Q: The target is a bacterial response regulator, possibly a single domain of it: MHLTIEKENLVVKRGDEVINLTKREYELLLTLMENINVVLARDVLLNKVWGYESEVETNVVDVYIRYLRNKIDRPGEKSYIQTVRGTGYVIRS

The starting nanobody, numbered sequentially along its chain, is: QVQLVESGGGLVQVGGSLRLSCVVSGSYSSNSYIGWYRQAPGKRREMVADILSDGTTAYAGSVKGRFTISRDNAKKTSYLQMNNVKPEDTGVYYCRLDSTYDYWGQGTQVTVSS

Here is the predicted structure of the unmutated complex.
């Protein structure tokens, strides 16, 4: 896996290529990469990335994951982010 | 350099309607997403709605079916149409731009009265 994050500059790279993300897309990717091999539930991601304290019924996590995949994944290759149906998302080593 | 200005807040009767506007000025990416958030007295700020660059929307469950987020890219404006308002919709409504950085407006007050 060739994704790297330079936290000081909020920069995501795939190999030598800089990937331009929005602030929230960056925070979502960072959260997953800081928790390699840990399946993060949708409500956990809502809390960590969106900062919600109250119950929220929304598909916003799934929408942002789709957008994030479209930006970071290589064509014809397995996604860096795996879906765990009914639970959430994970990046595996 | 990027500024967001909300408008359209005010007093509205229970069951009524109100339309909020958020005008974005300055230089920003066309891949930016716009959101509306609200904060009631004594509570933390909560998501109301998001609209992404392709027009995909997401709503908090408490407003789904009553509120509609839209954007007019030519006018650099987002709208939040609030219908069938309830007392719990009272609060300060903030516009957020999700770009390379977070940008927030100063907020507009919505007060729902009986």
């Amino acid at each position: 896996m060739h994704l790297t994050i330079e936290k000081e500059n909020l920069v995501v790279k795939r190999g030598d290529e800089v990937i331009n993300l929005t602030k929230r897309e960056y925070e979502l990717l960072l959260t997953l990469m800081e928790n390699i091999n840990v399946v993060l539930a949708r409500d956990v991601l809502l809390n960590k990335v969106w900062g919600y304290e109250s119950e929220v019924e929304t598909n916003v996590v799934d929408v942002y994951i789709r957008y994030l995949r479209n930006k970071i994944d290589r064509p014809g290759e397995k996604s860096y982010i795996q879906t765990v149906r009914g639970t959430g998302y994970v990046i595996r080593s | 350099q990027v500024q967001l200005v909300e408008s359209g807040g005010g007093l509205v009767q229970v069951g009524g309607s109100l339309r909020l506007s958020c005008v974005v000025s300055g230089s920003y990416s066309s891949n930016s997403y716009i959101g509306w958030y609200r904060q009631a007295p004594g509570k933390r700020r909560e998501m109301v709605a998001d609209i992404l660059s392709d027009g995909t929307t997401a709503y908090a469950g408490s407003v789904k079916g009553r509120f509609t987020i839209s954007r007019d890219n030519a006018k650099k404006t987002s709208y939040l149409q609030m219908n069938n308002v309830k007392p719990e919709d009272t609060g300060v409504y903030y516009c957020r731009l999700d770009s390379t950085y977070d940008y927030w407006g100063q907020g507009t007050q919505v007060t729902v009265s009986s």

A: Every structure and binding outcome discussed here is computed, not measured.

Q: With that nanobody as the template, what do N31L and D98Y do?

A: The variant is predicted to bind far worse, with no reliable pose. In the template, CDR1's N31 only grazes target T22, while CDR3's D98 hydrogen-bonds to target T22, Y64 and the backbone of K23 and R24. Tyrosine probably cannot replace that compact carboxylate, though the changes are not separated.

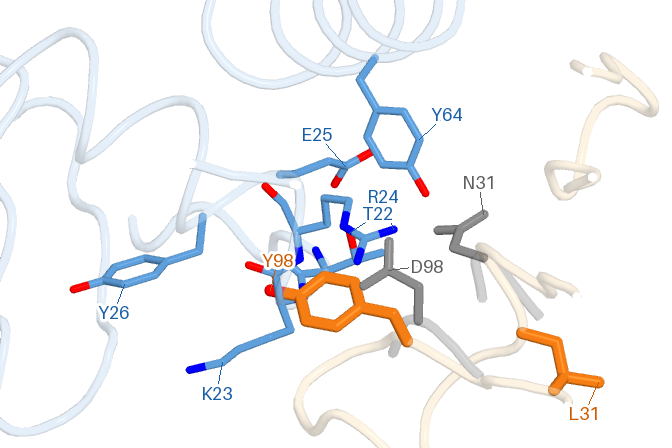
D98Y and N31L overlaid on the template's pose near target T22, K23, R24 and Y64, with old side chains gray, new ones orange and target residues blue. Each close-up shows one of several predicted models, with close polar atoms joined by dashes; the discussion ignores those that don't recur across predictions.

Q: What about Y59F in CDR2?

A: Predicted binding is about the same. Both residues hydrogen-bond to target T58 through their backbone, so the hydroxyl seems dispensable. The template stays.

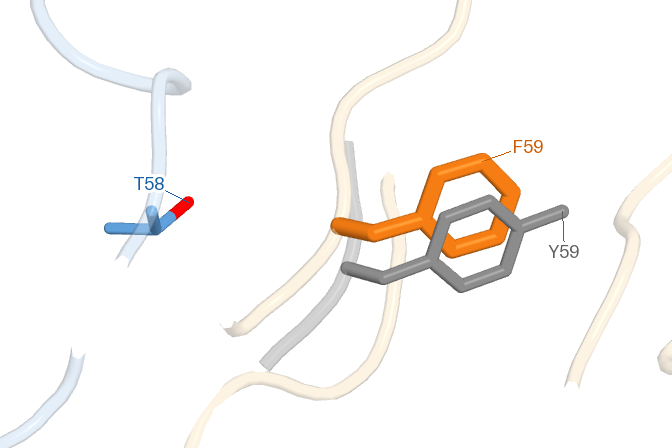
Y59F beside target T58.

Q: And Y33R with R96W?

A: Modelled binding is far worse, and no dependable pose emerges. CDR1's Y33 normally lies against target T22, E25, Y64 and Y67, hydrogen-bonding to E25. Losing that ring may outweigh any relief from removing the positive charge of CDR3's R96 near target R24.

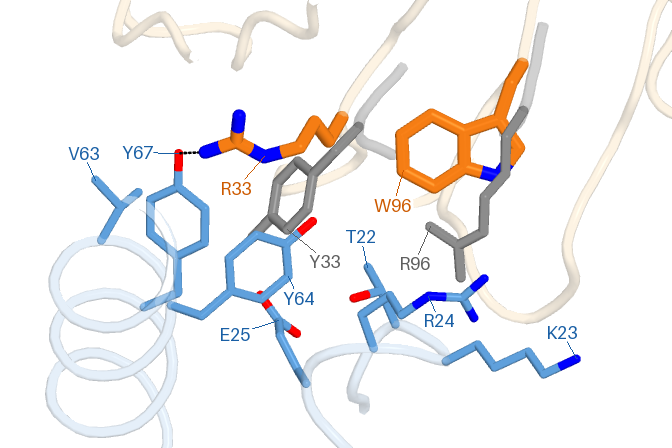
Y33R and R96W with target T22, R24, E25, Y64 and Y67.

Q: How do S99P and Y101L fare in CDR3?

A: They are predicted to bind far worse, without a credible pose. The template's S99 makes a backbone-to-backbone hydrogen bond with target K23, which Y101 merely brushes. Proline lacks an amide hydrogen and constrains the loop, making it the likelier cause.

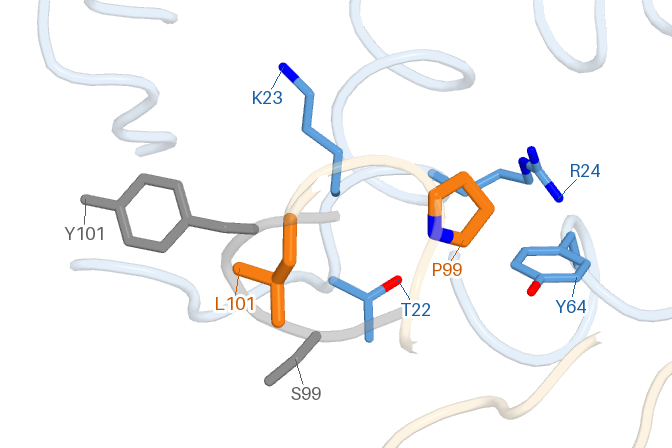
S99P and Y101L overlaid on the template's pose near target T22, K23 and R24.

Q: What of D98S with T100N?

A: This pair is also expected to bind far worse, its placement uncertain. Binder T100 hardly reaches target L21 and K23, so suspicion falls on position 98, where serine is small and polar but lacks aspartate's charge and reach.

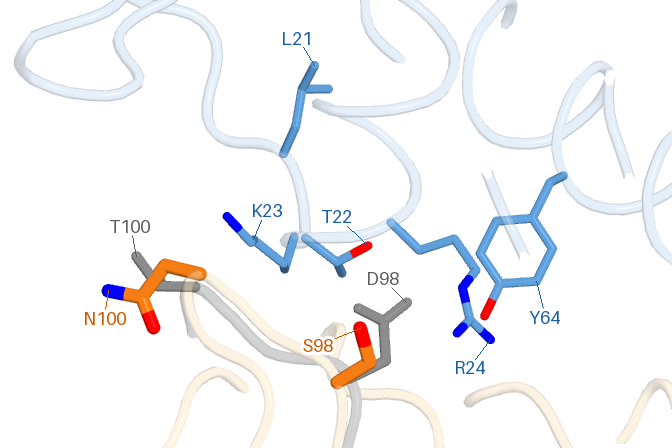
D98S and T100N overlaid on the template's pose near target L21, T22, K23 and R24.

Q: What happens with T56V in CDR2?

A: It is predicted to bind better and becomes the template. Threonine rests on target V63, whereas valine rests on Y67, and binder M47 gains a backbone hydrogen bond to target Y52. A methyl in place of the hydroxyl plausibly suits this hydrophobic helix face.

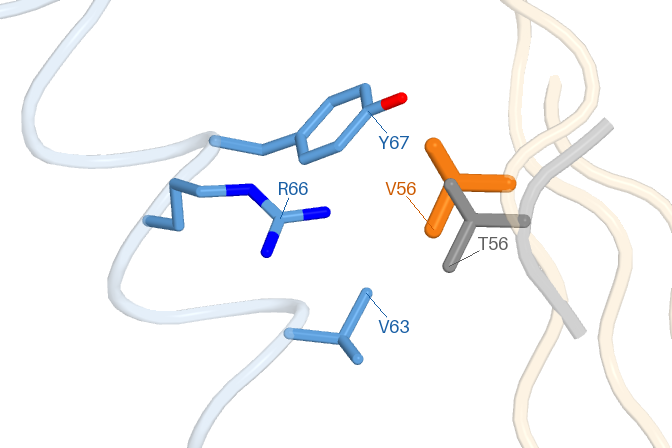
T56V with target V63, R66 and Y67.

Q: And Y59L?

A: There is no real change in predicted binding. Leucine keeps the backbone hydrogen bond to target T58, which evidently needs no ring. The template stands.

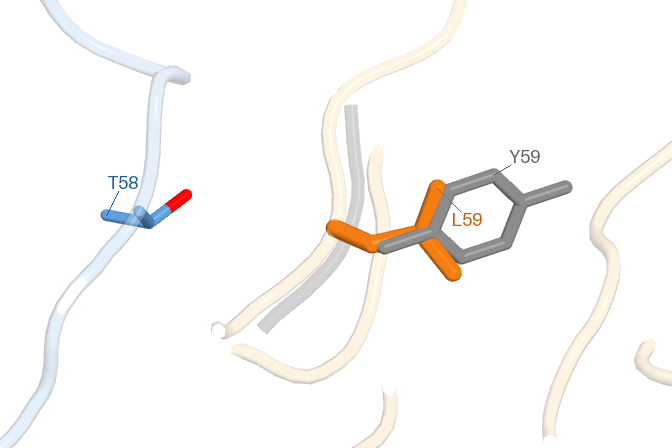
Y59L next to target T58.

Q: What does Y33Q do?

A: Binding is predicted to be worse. The template's tyrosine touches target T22, E25, Y64 and Y67 and hydrogen-bonds to E25 and K71; glutamine keeps only the Y64 contact. Binder V56 also loses target Y67. A flexible amide appears a poor substitute for a broad ring with a polar tip.

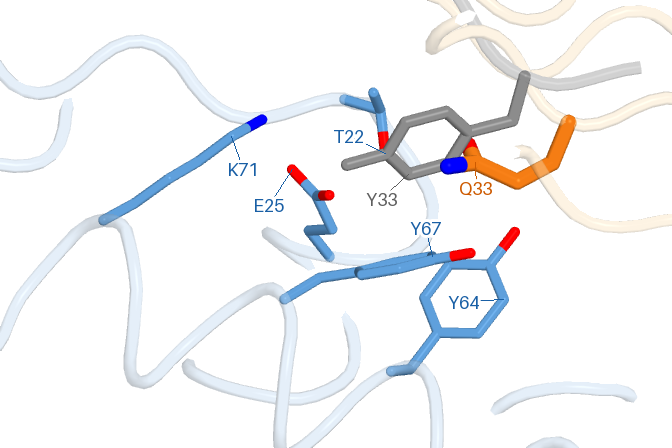
Y33Q among target T22, E25, Y64, Y67 and K71.

Q: How about Y59I with Y101A?

A: That variant binds worse in the prediction. Isoleucine preserves the backbone bond to target T58, but alanine gives up Y101's faint touch on target K23, and binder V56 leaves target Y67. These small differences do not reveal which change is responsible.

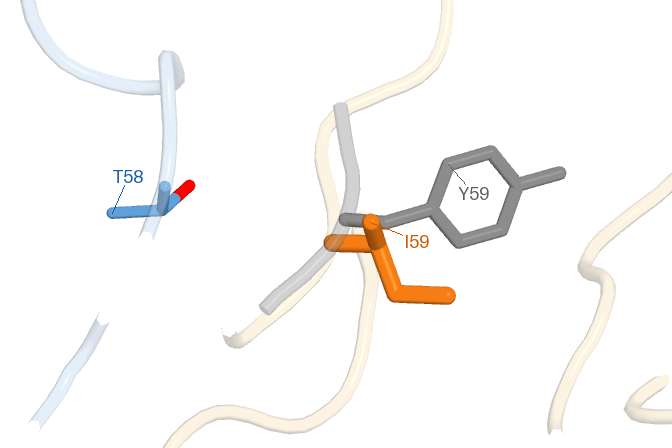
Y59I alongside target T58.

Q: And D98S with T100E?

A: Computed binding is far worse, with no trustworthy pose. A negative charge at peripheral position 100 does not make up for losing D98, suggesting that the carboxylate must sit right by the backbone of target K23 and R24.

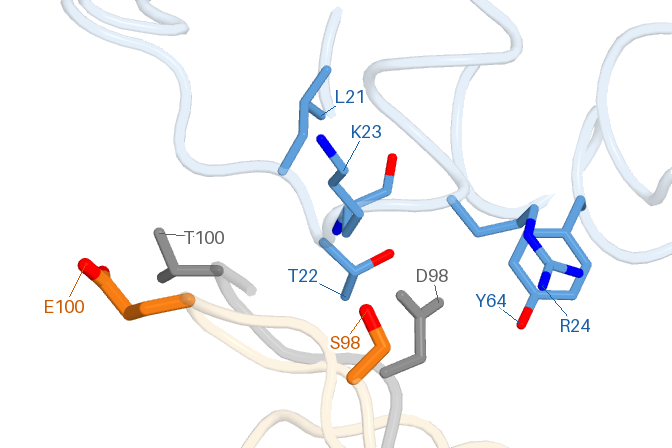
D98S and T100E overlaid on the template's pose near target L21, T22, K23 and R24.

Q: What about N31D with V56T?

A: Predicted binding holds roughly level, so the template is unchanged. Binder D31 forms a salt bridge with target K71 but also approaches the like-charged E25, while the restored threonine moves from target Y67 back to V63. Aspartate may offset the loss of valine, but it is not tested alone.

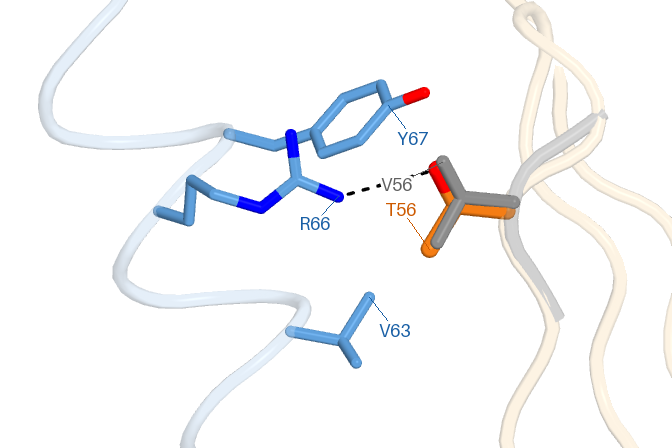
V56T near target V63, R66 and Y67.

Q: What do A58L and Y59F do in CDR2?

A: Together they are predicted to bind better, and both enter the template. Alanine touches target V60 and V63; leucine extends to Y64 too. Binder F59 loses the bond to target T58 and just grazes target V56. Elsewhere, binder D50 gains a hydrogen bond to target Y64 and Y101 meets target L10, although the Y33 bond to K71 and some CDR2 packing disappear. Since Y59F alone is neutral on the earlier template, leucine's fuller hydrophobic cover is the likelier cause.

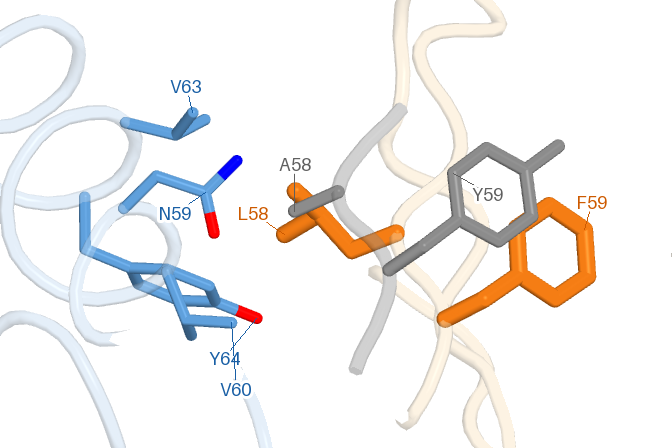
A58L and Y59F with target N59, V60, V63 and Y64.

Q: And D54Y with L58P?

A: The prediction is for far worse binding. In CDR2, D54 lies on and hydrogen-bonds to target Y67; tyrosine spreads over V63, R66 and Y67 and bonds to N70. But proline retains only target V60, the pose shifts, and the D50 and Y101 contacts go. Either change could be disturbing the fit.

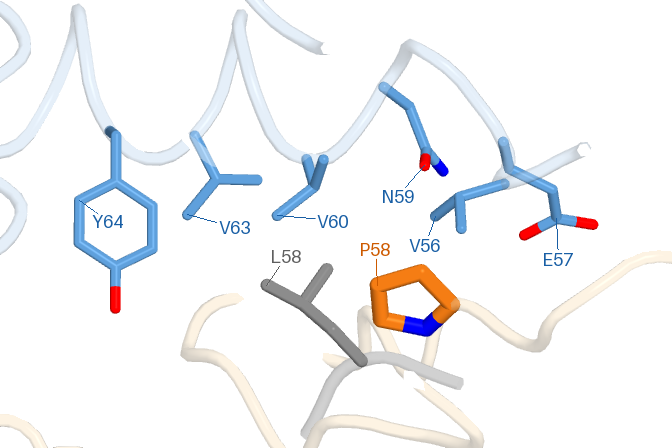
L58P near target V60, V63 and Y64.

Q: What comes of D54E with D102W?

A: This variant is predicted to bind better and takes over as the template. CDR3's D102 has a salt bridge with target K23; tryptophan trades it for packing across K23, R24 and E27, whose long side chains offer carbon surface despite their charges. Binder E54 scarcely touches target Y67, but S53 now bonds to it through the backbone, and Y33 regains target K71. The tryptophan is an appealing explanation, though neither change is isolated.

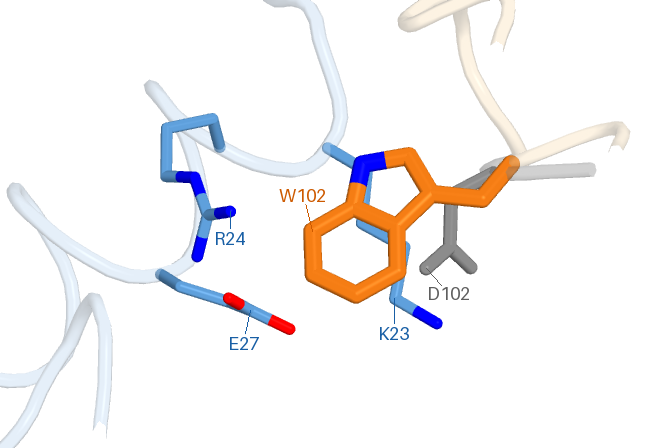
D102W with target K23, R24 and E27.

Q: How does L52F fare in CDR2?

A: It is expected to bind far worse. Phenylalanine adds target V63 to leucine's contacts with Y64 and Y67, yet hydrogen bonds from binder Y37 to target R24 and binder D50 to target Y64 vanish. The larger ring may unsettle the surrounding fit.

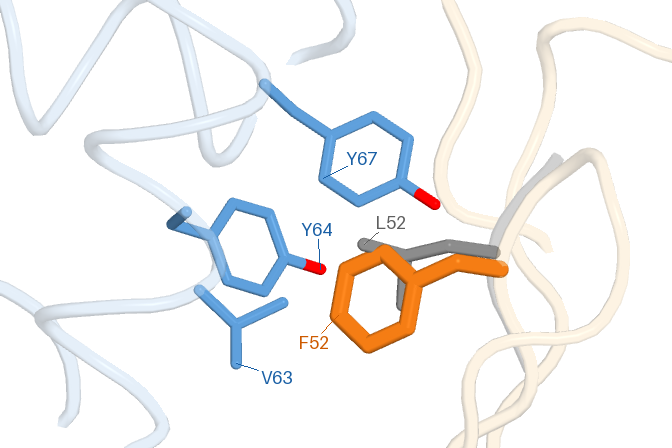
L52F with target V63, Y64 and Y67.

Q: And L58D with D98L?

A: Predicted binding is far worse, with no convincing pose. Aspartate puts charge where leucine covers target V60, V63 and Y64, while leucine at 98 cannot accept hydrogen bonds from target T22 or the K23 and R24 backbone. Either mismatch might suffice.

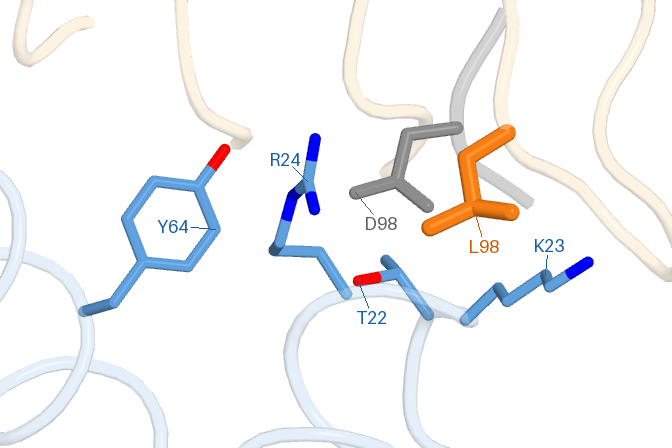
D98L overlaid on the template's pose near target T22, K23, R24 and Y64.

Q: What about S99T?

A: Modelled binding is essentially unchanged, and the template stays. Threonine keeps the backbone-to-backbone bond with target K23, apparently this position's main job.

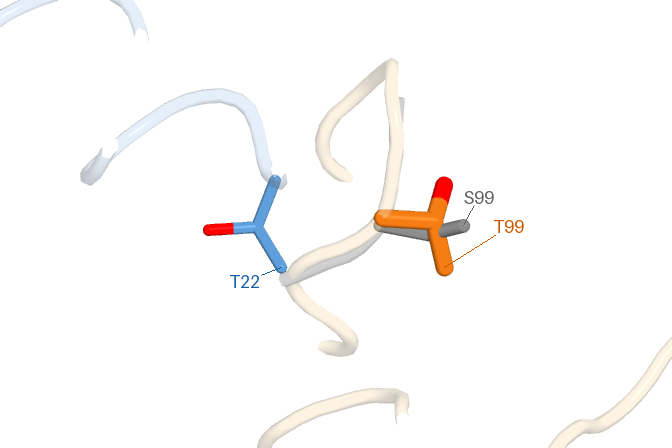
S99T beside target T22.

Q: Which design is best overall?

A: The one carrying D54E, T56V, A58L, Y59F and D102W. It has a confidently modelled interface and is predicted to bind far better than the start: QVQLVESGGGLVQVGGSLRLSCVVSGSYSSNSYIGWYRQAPGKRREMVADILSEGVTLFAGSVKGRFTISRDNAKKTSYLQMNNVKPEDTGVYYCRLDSTYWYWGQGTQVTVSS

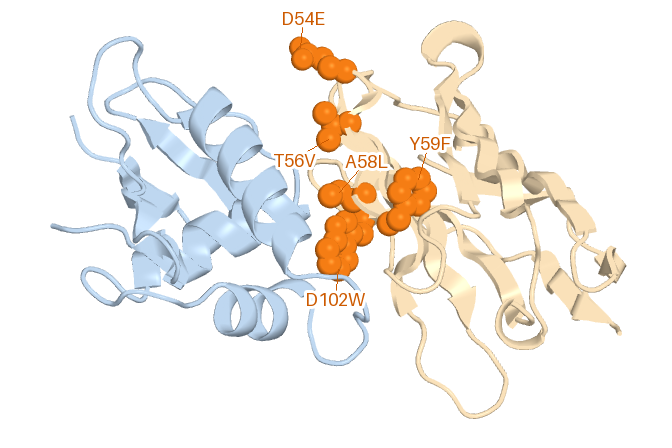
The final complex, with the target pale blue, the binder pale orange and side chains that differ from the start as orange spheres.

Q: What does this target want from a binder?

A: The predictions favor a polar anchor beside a hydrophobic patch. Aspartate at binder position 98 meets target T22 and the backbone of K23 and R24, with serine or threonine at 99 adding a backbone bond. Tyrosine at 33 spans target Y64 and Y67 while bonding to E25 and K71.

The target helix bearing V60, V63, Y64 and Y67 appears to prefer aliphatic partners: leucine at binder position 52, valine at 56 and probably leucine at 58. Tryptophan at 102 is favored in combination with glutamate at 54, and position 59 tolerates tyrosine, phenylalanine or leucine.

The predictions argue against replacing binder Y33 or enlarging L52 to phenylalanine. On evidence from paired changes only, they also discourage replacing D98, proline at 58 or 99, and aspartate at 58.